# Nanobody variants against a Bacteroidota N-acetyltransferase

The target was an N-acetyltransferase from Bacteroidota: MDTYNIILELDERGHGAFFLNDDQEKVGEMVVAITATRLTVYHTEINPEYEGKGLSKLLLEAMVAHARQKKLMVIPLCAYVHTQFKRHPEQYNDIWLH

Starting nanobody (numbered sequentially along the chain): QVQLVESGGALVQPGGSLRLSCAASGFISSITATRWYRQAPGKEREWVAAIISSDGSTQYEDSVKGRFTISRDDARNTVYLQMNSLKPEDTAVYYCAARSLDIDFERNTYTFYLHWGQGTQVTVSS

Folding the sequences together gives this model.
């Protein structure tokens, strides 16, 4: 369990998810919609078998890296992401759309 | 590829101090966080302290707060754990660990690797 992979998959309308995998097993996801200027996070979920291991943070780190690269402002409708943005404002205020 | 080498473990008396080093080499620019863990005989490995690469913020497990300090020297690519007021309960093998992130923006893939050092033994005893 030394490697995790996240792949962002979007449909043609920009709806999709960051999918977290442990090798080839799906472990969790962060459901999003992405436009030319915005990234909306609707939901973050880790399979119950993998809870308690801090894996939601990997999804957060991937989403943040994507938003910064694509110059997107993030709308955190997901409670987990919203809490992280509030808890660490110096780290996330550059991309947080209030 | 990232390699981590710990050093500085020793036998010390209660109340003493030690400074552990974790020297990183390889693709060190990809490291997002460095943490210290410890494992006492017969116990599970437990987290001790962390330092975040982006802003230098630090976090500590409750039992070491005020006694241990994590820091870094970017010029030497080394993270330190300064341990003061050592107690017999601090006896353990201390490991540094780093998480690195590899991003392929063309494929929208984000790969996290967890790297561990070999460990260094700290023994606090009379």
């Amino acid at each position: 369990m030394d490697t995790y992979n996240i792949i962002l998959e979007l449909d043609e309308r920009g709806h999709g998810a960051f999918f977290l995998n442990d090798d080839q097993e799906k472990v969790g996801e962060m459901v999003v919609a992405i436009t030319a200027t915005r990234l909306t996070v609707y939901h973050t979920e880790i399979n119950p078998e993998y809870e308690g291991k801090g894996l939601s943070k990997l999804l957060l780190e991937a989403m943040v890296a994507h938003a910064r690269q694509k110059k997107l402002m993030v709308i955190p409708l997901c409670a987990y992401v919203h809490t992280q943005f509030k808890r660490h404002p110096e780290q996330y205020n550059d991309i947080w759309l209030h | 590829q990232v390699q981590l080498v710990e050093s500085g473990g020793a036998l010390v008396q209660p109340g003493g101090s030690l400074r552990l080093s974790c020297a990183a080499s390889g693709f060190i620019s990809s490291i997002t966080a460095t943490r210290w863990y410890r494992q006492a005989p017969g116990k599970e490995r437990e987290w001790v302290a962390a330092i975040i690469s982006s802003d230098g913020s630090t976090q500590y497990e409750d039992s070491v707060k005020g006694r241990f300090t994590i820091s870094r020297d970017d010029a030497r690519n080394t993270v330190y754990l300064q341990m003061n007021s050592l107690k017999p309960e601090d006896t353990a093998v201390y490991y540094c660990a780093a998480r690195s992130l590899d991003i392929d923006f063309e494929r929208n893939t984000y790969t996290f690797y967890l790297h561990w050092g070999q460990g260094t033994q700290v023994t606090v005893s009379s």

All structures and binding outcomes here were predicted by computer, and none was measured.

## Variant 1: Y113S

Y113S yielded a binder predicted to grip the target more firmly than the starting design. In the binder's CDR3, Tyr113 had rested against target Thr3, whereas serine sat against target Met1. A small side chain may have fitted more easily beside the target's N-terminus, although the contacts alone did not establish why it helped. The mutation was carried forward.

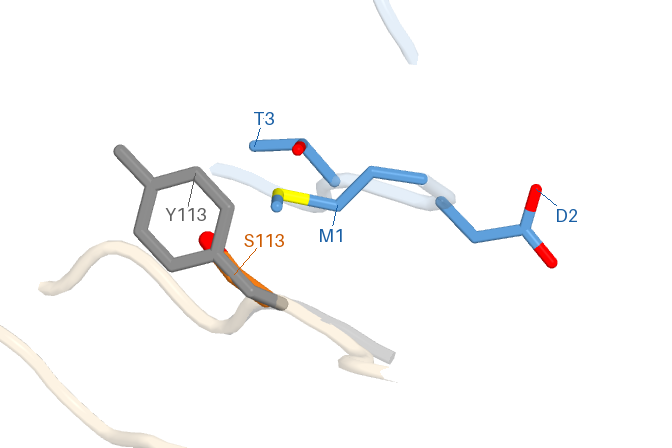
Y113S beside target Met1, Asp2 and Thr3, with the old side chain in gray, the new one in orange and target residues in blue. Only one of the repeated predictions is pictured each time, with dashes for its possible hydrogen bonds; the discussion ignores those that don't recur across predictions.

## Variant 2: H115I

With H115I, the modelled grip was about the same as that of the best design so far. His115 in CDR3 had touched target Met1, while isoleucine found no lasting partner. That contact was apparently worth little, and histidine stayed.

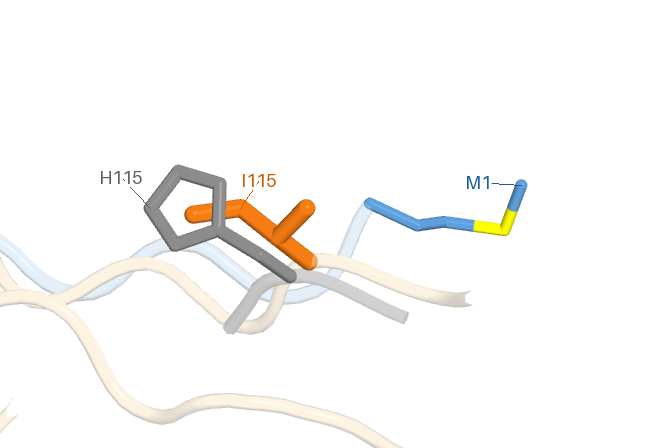
H115I shown with target Met1.

## Variant 3: T111R

As a result of T111R, predicted affinity was neither gained nor lost. Thr111 in CDR3 had hydrogen-bonded to target Asn5, and the longer arginine lay against target Thr3 instead. One contact may have compensated for the other. The mutation was not kept.

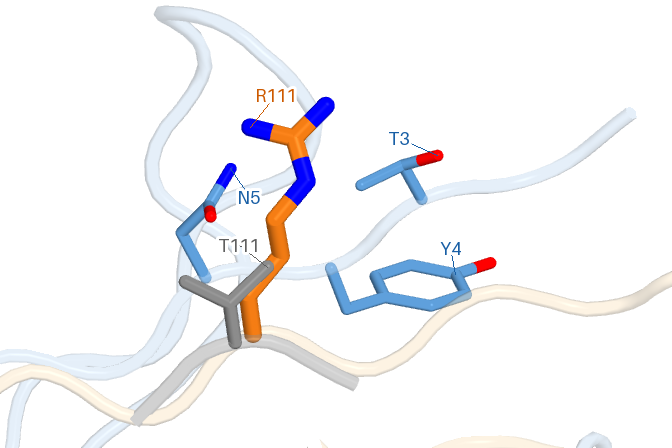
T111R alongside target Thr3, Tyr4 and Asn5.

## Variant 4: S57D

With S57D, the binder was predicted to bind more tightly. Ser57 in CDR2 had made no consistent contact, but aspartate formed a salt bridge with target Lys57 and leaned on target His88. Other binder residues joined in: Asp55 also paired with target Lys57, Ile52 settled against that lysine, and Thr32 hydrogen-bonded to target Glu61.

The added negative charge probably drew CDR2 onto the lysine, extending the interface beyond CDR3. Y113S/S57D became the best design so far.

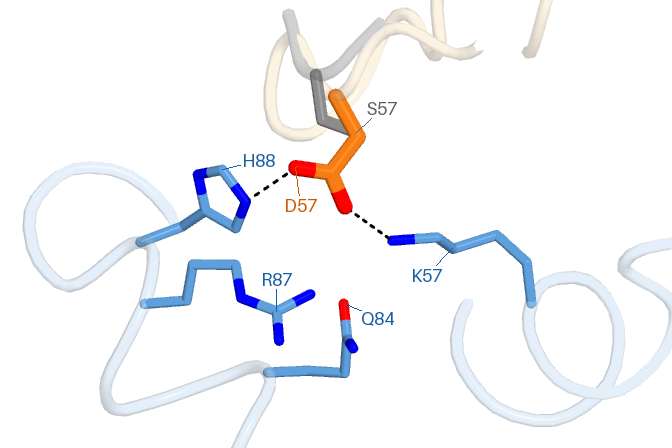
S57D with target Lys57, Gln84, Arg87 and His88, the previous binder superimposed on the new pose.

## Variant 5: N108T

N108T gave a binder expected to hold the target less firmly than the best design so far. Asn108 in CDR3 had both nestled against target Leu8 and shared a backbone hydrogen bond with it. Threonine kept only the hydrogen bond, and binder Thr32 lost its bond to target Glu61. Threonine branches close to the backbone, which may have suited this part of the loop poorly. Asparagine was retained.

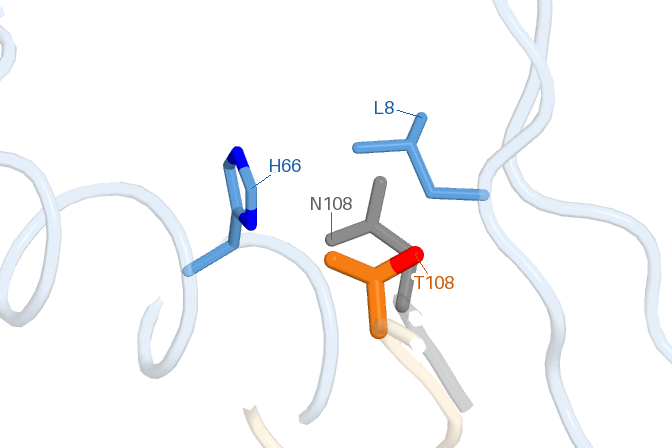
N108T near target Leu8 and His66.

## Variant 6: F105Y

With F105Y, the binder gripped about as well in the model. Either ring at this CDR3 position lay against target Gln69, and tyrosine's hydroxyl picked up no new partner, which likely explained the tie. Phenylalanine remained.

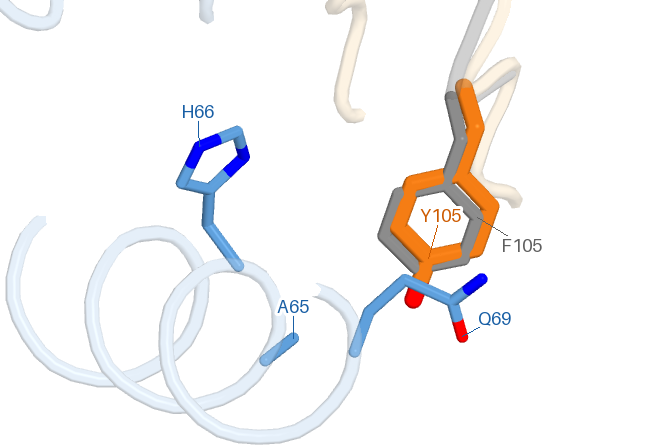
F105Y beside target Ala65, His66 and Gln69.

## Variant 7: L114D

As a result of L114D, predicted affinity was lost. Leu114 in CDR3 had rested on target Asp2 while their backbones hydrogen-bonded. Aspartate preserved that bond but put two negative charges close together. Binder Trp116 also lost its hydrogen bond to target Asp2, and binder Ile52 came away from target Lys57. Repulsion and reduced packing were the likely causes, and leucine stayed.

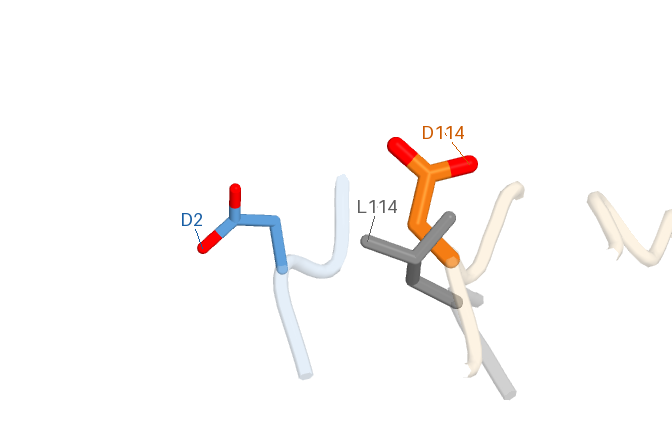
L114D next to target Asp2.

## Variant 8: D57N

With D57N, the modelled binder appeared to bind less tightly. Asparagine at this CDR2 site kept neither the salt bridge to target Lys57 nor the contact with target His88. The supporting contacts from binder Thr32, Ile52 and Asp55 disappeared too.

Asparagine is nearly the same shape as aspartate but neutral, so this comparison pointed to charge as the reason S57D had helped. Asp57 was kept.

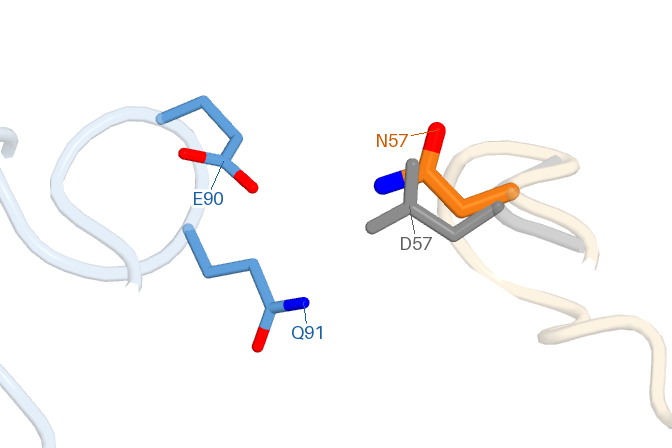
D57N with target Glu90 and Gln91, the previous binder superimposed on the new pose.

## Variant 9: N108V

N108V produced a binder with a weaker predicted grip than the best design so far. Valine maintained both the backbone bond and the packing with target Leu8, and binder Thr111 even gained packing against target Asn5, so the contacts did not explain the drop. Valine and threonine are both beta-branched, however, which suggested that this CDR3 position needed a backbone shape that such residues adopt poorly. The mutation was dropped.

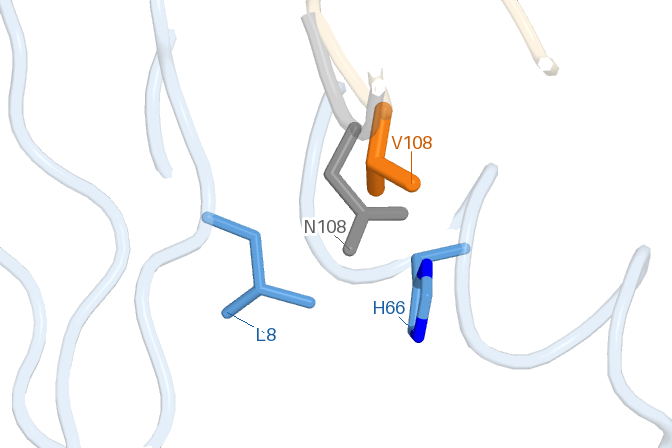
N108V near target Leu8 and His66.

## Variant 10: F112I

With F112I, the binder was predicted to grip far worse. Phe112 in CDR3 had made a backbone hydrogen bond with target Tyr4 and set its ring against target Ile6, Leu58 and Glu61, where a strand meets a helix. The isoleucine variant could not be placed reliably on the target, leaving no new contacts to interpret. Hydrophobicity alone seemed insufficient without the ring's reach and flat shape, and Phe112 stayed.

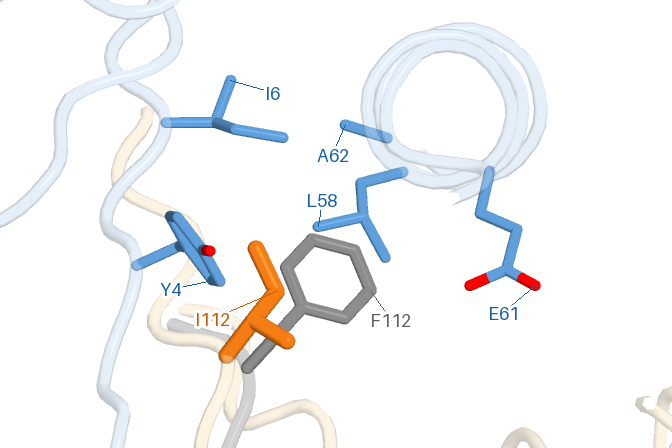
F112I among target Tyr4, Ile6, Leu58, Glu61 and Ala62.

## Variant 11: Y110S

As a result of Y110S, a great deal of predicted affinity was lost. Tyr110 in CDR3 had packed against target Ile6, Phe18 and Ala62, hydrogen-bonded to target His66, and paired its backbone with that of Ile6. With serine, no trustworthy binding arrangement emerged. Removing the ring probably left this hydrophobic patch unfilled, and the mutation was discarded.

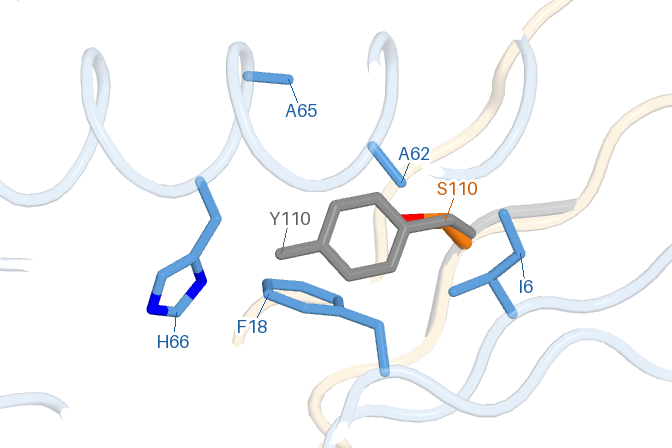
Y110S among target Ile6, Phe18, Ala62, Ala65 and His66.

## Variant 12: Y110Q

With Y110Q, the binder was expected to bind far less tightly, and its position on the target was again uncertain. Glutamine is longer than serine and can also form hydrogen bonds, but it lacks the broad face that tyrosine presented to target Ile6, Phe18 and Ala62. Together, the two replacements suggested that a polar group could not stand in for the ring. Tyr110 was retained.

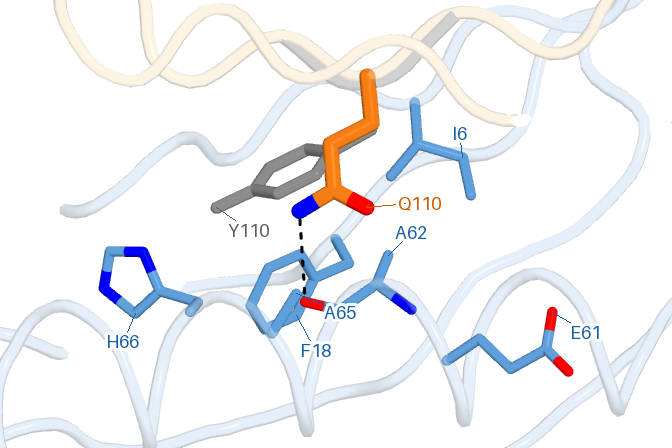
Y110Q among target Ile6, Phe18, Glu61, Ala62, Ala65 and His66.

## Variant 13: S54A

S54A yielded a binder computed to grip just as firmly as the best design so far. Ser54 in CDR2 had only grazed target Gln91 and Tyr92, and alanine brushed Gln91 alone. Elsewhere, binder Asp57 gained a salt bridge to target Arg87, while binder Trp116 lost its hydrogen bond to target Asp2. These shifts may have cancelled out, and serine stayed.

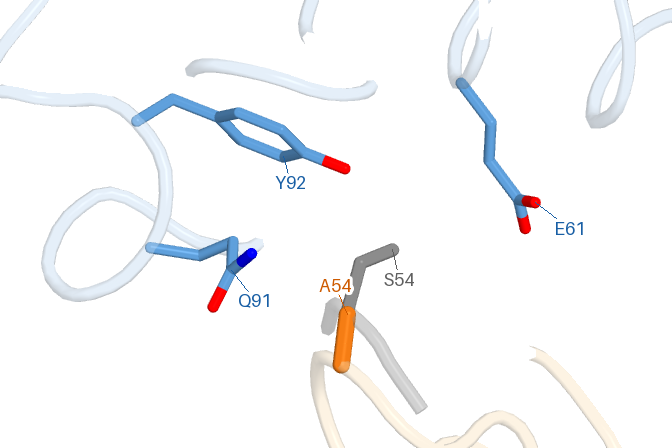
S54A with target Glu61, Gln91 and Tyr92.

## Variant 14: R99Q

With R99Q, the predicted grip was far better. Arg99 in CDR3 had pressed against target Leu58, whereas glutamine only skimmed target Leu58 and Glu61. Binder framework residue Trp47 now reached target Gly52 and Lys53, although binder Thr32 lost its bond to target Glu61 and binder Leu114 its packing with target Asp2.

Glutamine's own contacts could hardly account for so large a gain. Removing a bulky, positive side chain may have let the nanobody settle closer to a surface bearing target Lys53 and Lys57. Y113S/S57D/R99Q became the best design so far.

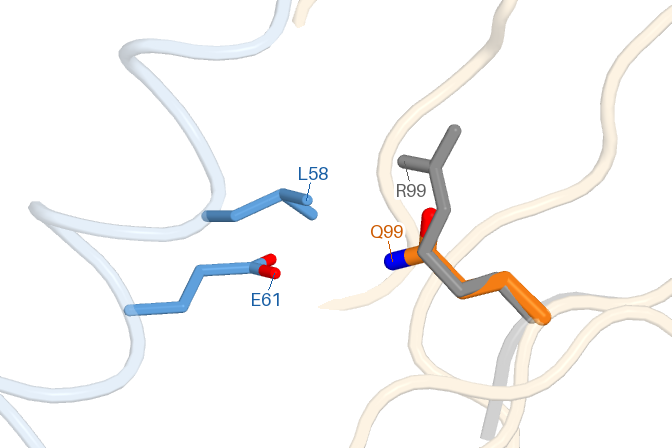
R99Q beside target Leu58 and Glu61.

## Variant 15: D57E

After D57E, computed affinity was essentially unchanged. Glutamate in CDR2 preserved the salt bridge to target Lys57 and replaced packing against target His88 with hydrogen bonds to that residue and target Gln84. Meanwhile, binder Asp55 lost a hydrogen bond to target Tyr92, and binder Phe112 lost contact with target Glu61. The tie supported the idea that charge mattered more here than length. Aspartate remained.

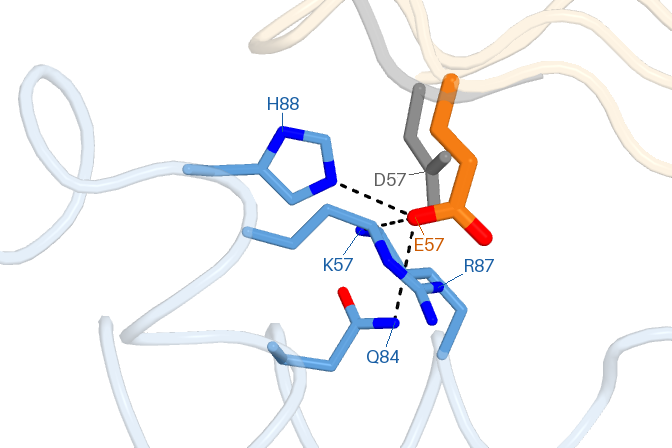
D57E with target Lys57, Gln84, Arg87 and His88.

## Variant 16: N108D

With N108D, the binder appeared in the model to bind just as tightly. Aspartate reproduced asparagine's backbone bond and packing with target Leu8. It shares asparagine's outline and has no beta branch, consistent with shape counting for more than charge at this CDR3 position. The mutation was not carried forward.

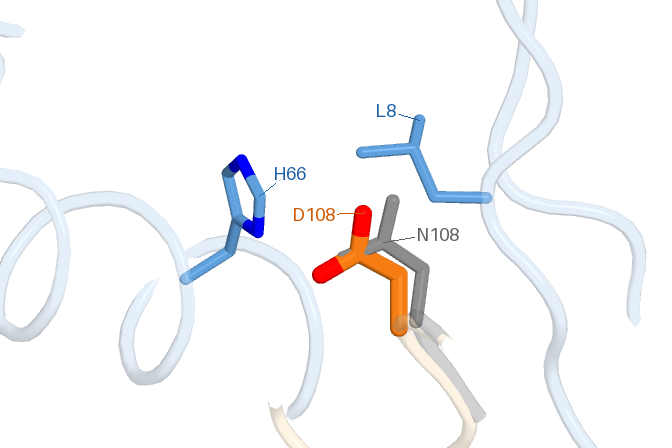
N108D near target Leu8 and His66.

## The resulting design

The best design overall was S57D/R99Q/Y113S, predicted to bind far better than the starting nanobody and modelled with a confident interface.

Its sequence: QVQLVESGGALVQPGGSLRLSCAASGFISSITATRWYRQAPGKEREWVAAIISSDGDTQYEDSVKGRFTISRDDARNTVYLQMNSLKPEDTAVYYCAAQSLDIDFERNTYTFSLHWGQGTQVTVSS

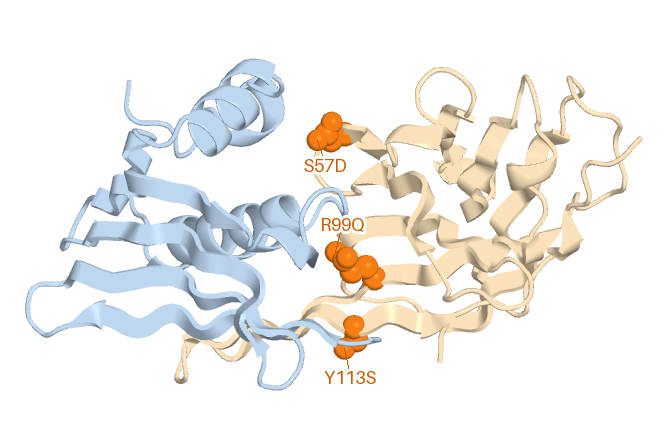
The whole final complex, with the target in pale blue, the binder in pale orange and the side chains changed by S57D/R99Q/Y113S as orange spheres.

## What this target wants from a binder

The predictions favored a CDR3 running along the target's N-terminal strand, with backbone hydrogen bonds from binder Asn108, Tyr110, Phe112 and Leu114 to target Leu8, Ile6, Tyr4 and Asp2, respectively. The aromatic rings at binder positions 110 and 112 appeared to anchor this segment between strand and helix. A second attachment came from an acidic CDR2, where Asp55 and either aspartate or glutamate at position 57 engaged target Lys57.

Around those anchors, the predictions preferred a binder with glutamine over arginine at 99, serine over tyrosine at 113, and asparagine or aspartate at 108. Binder positions 54, 105, 111 and 115 each tolerated the one replacement tried. The changes to avoid were removing either anchoring ring, neutralizing binder position 57, introducing a beta-branched residue at 108, and placing a negative charge at 114 beside target Asp2.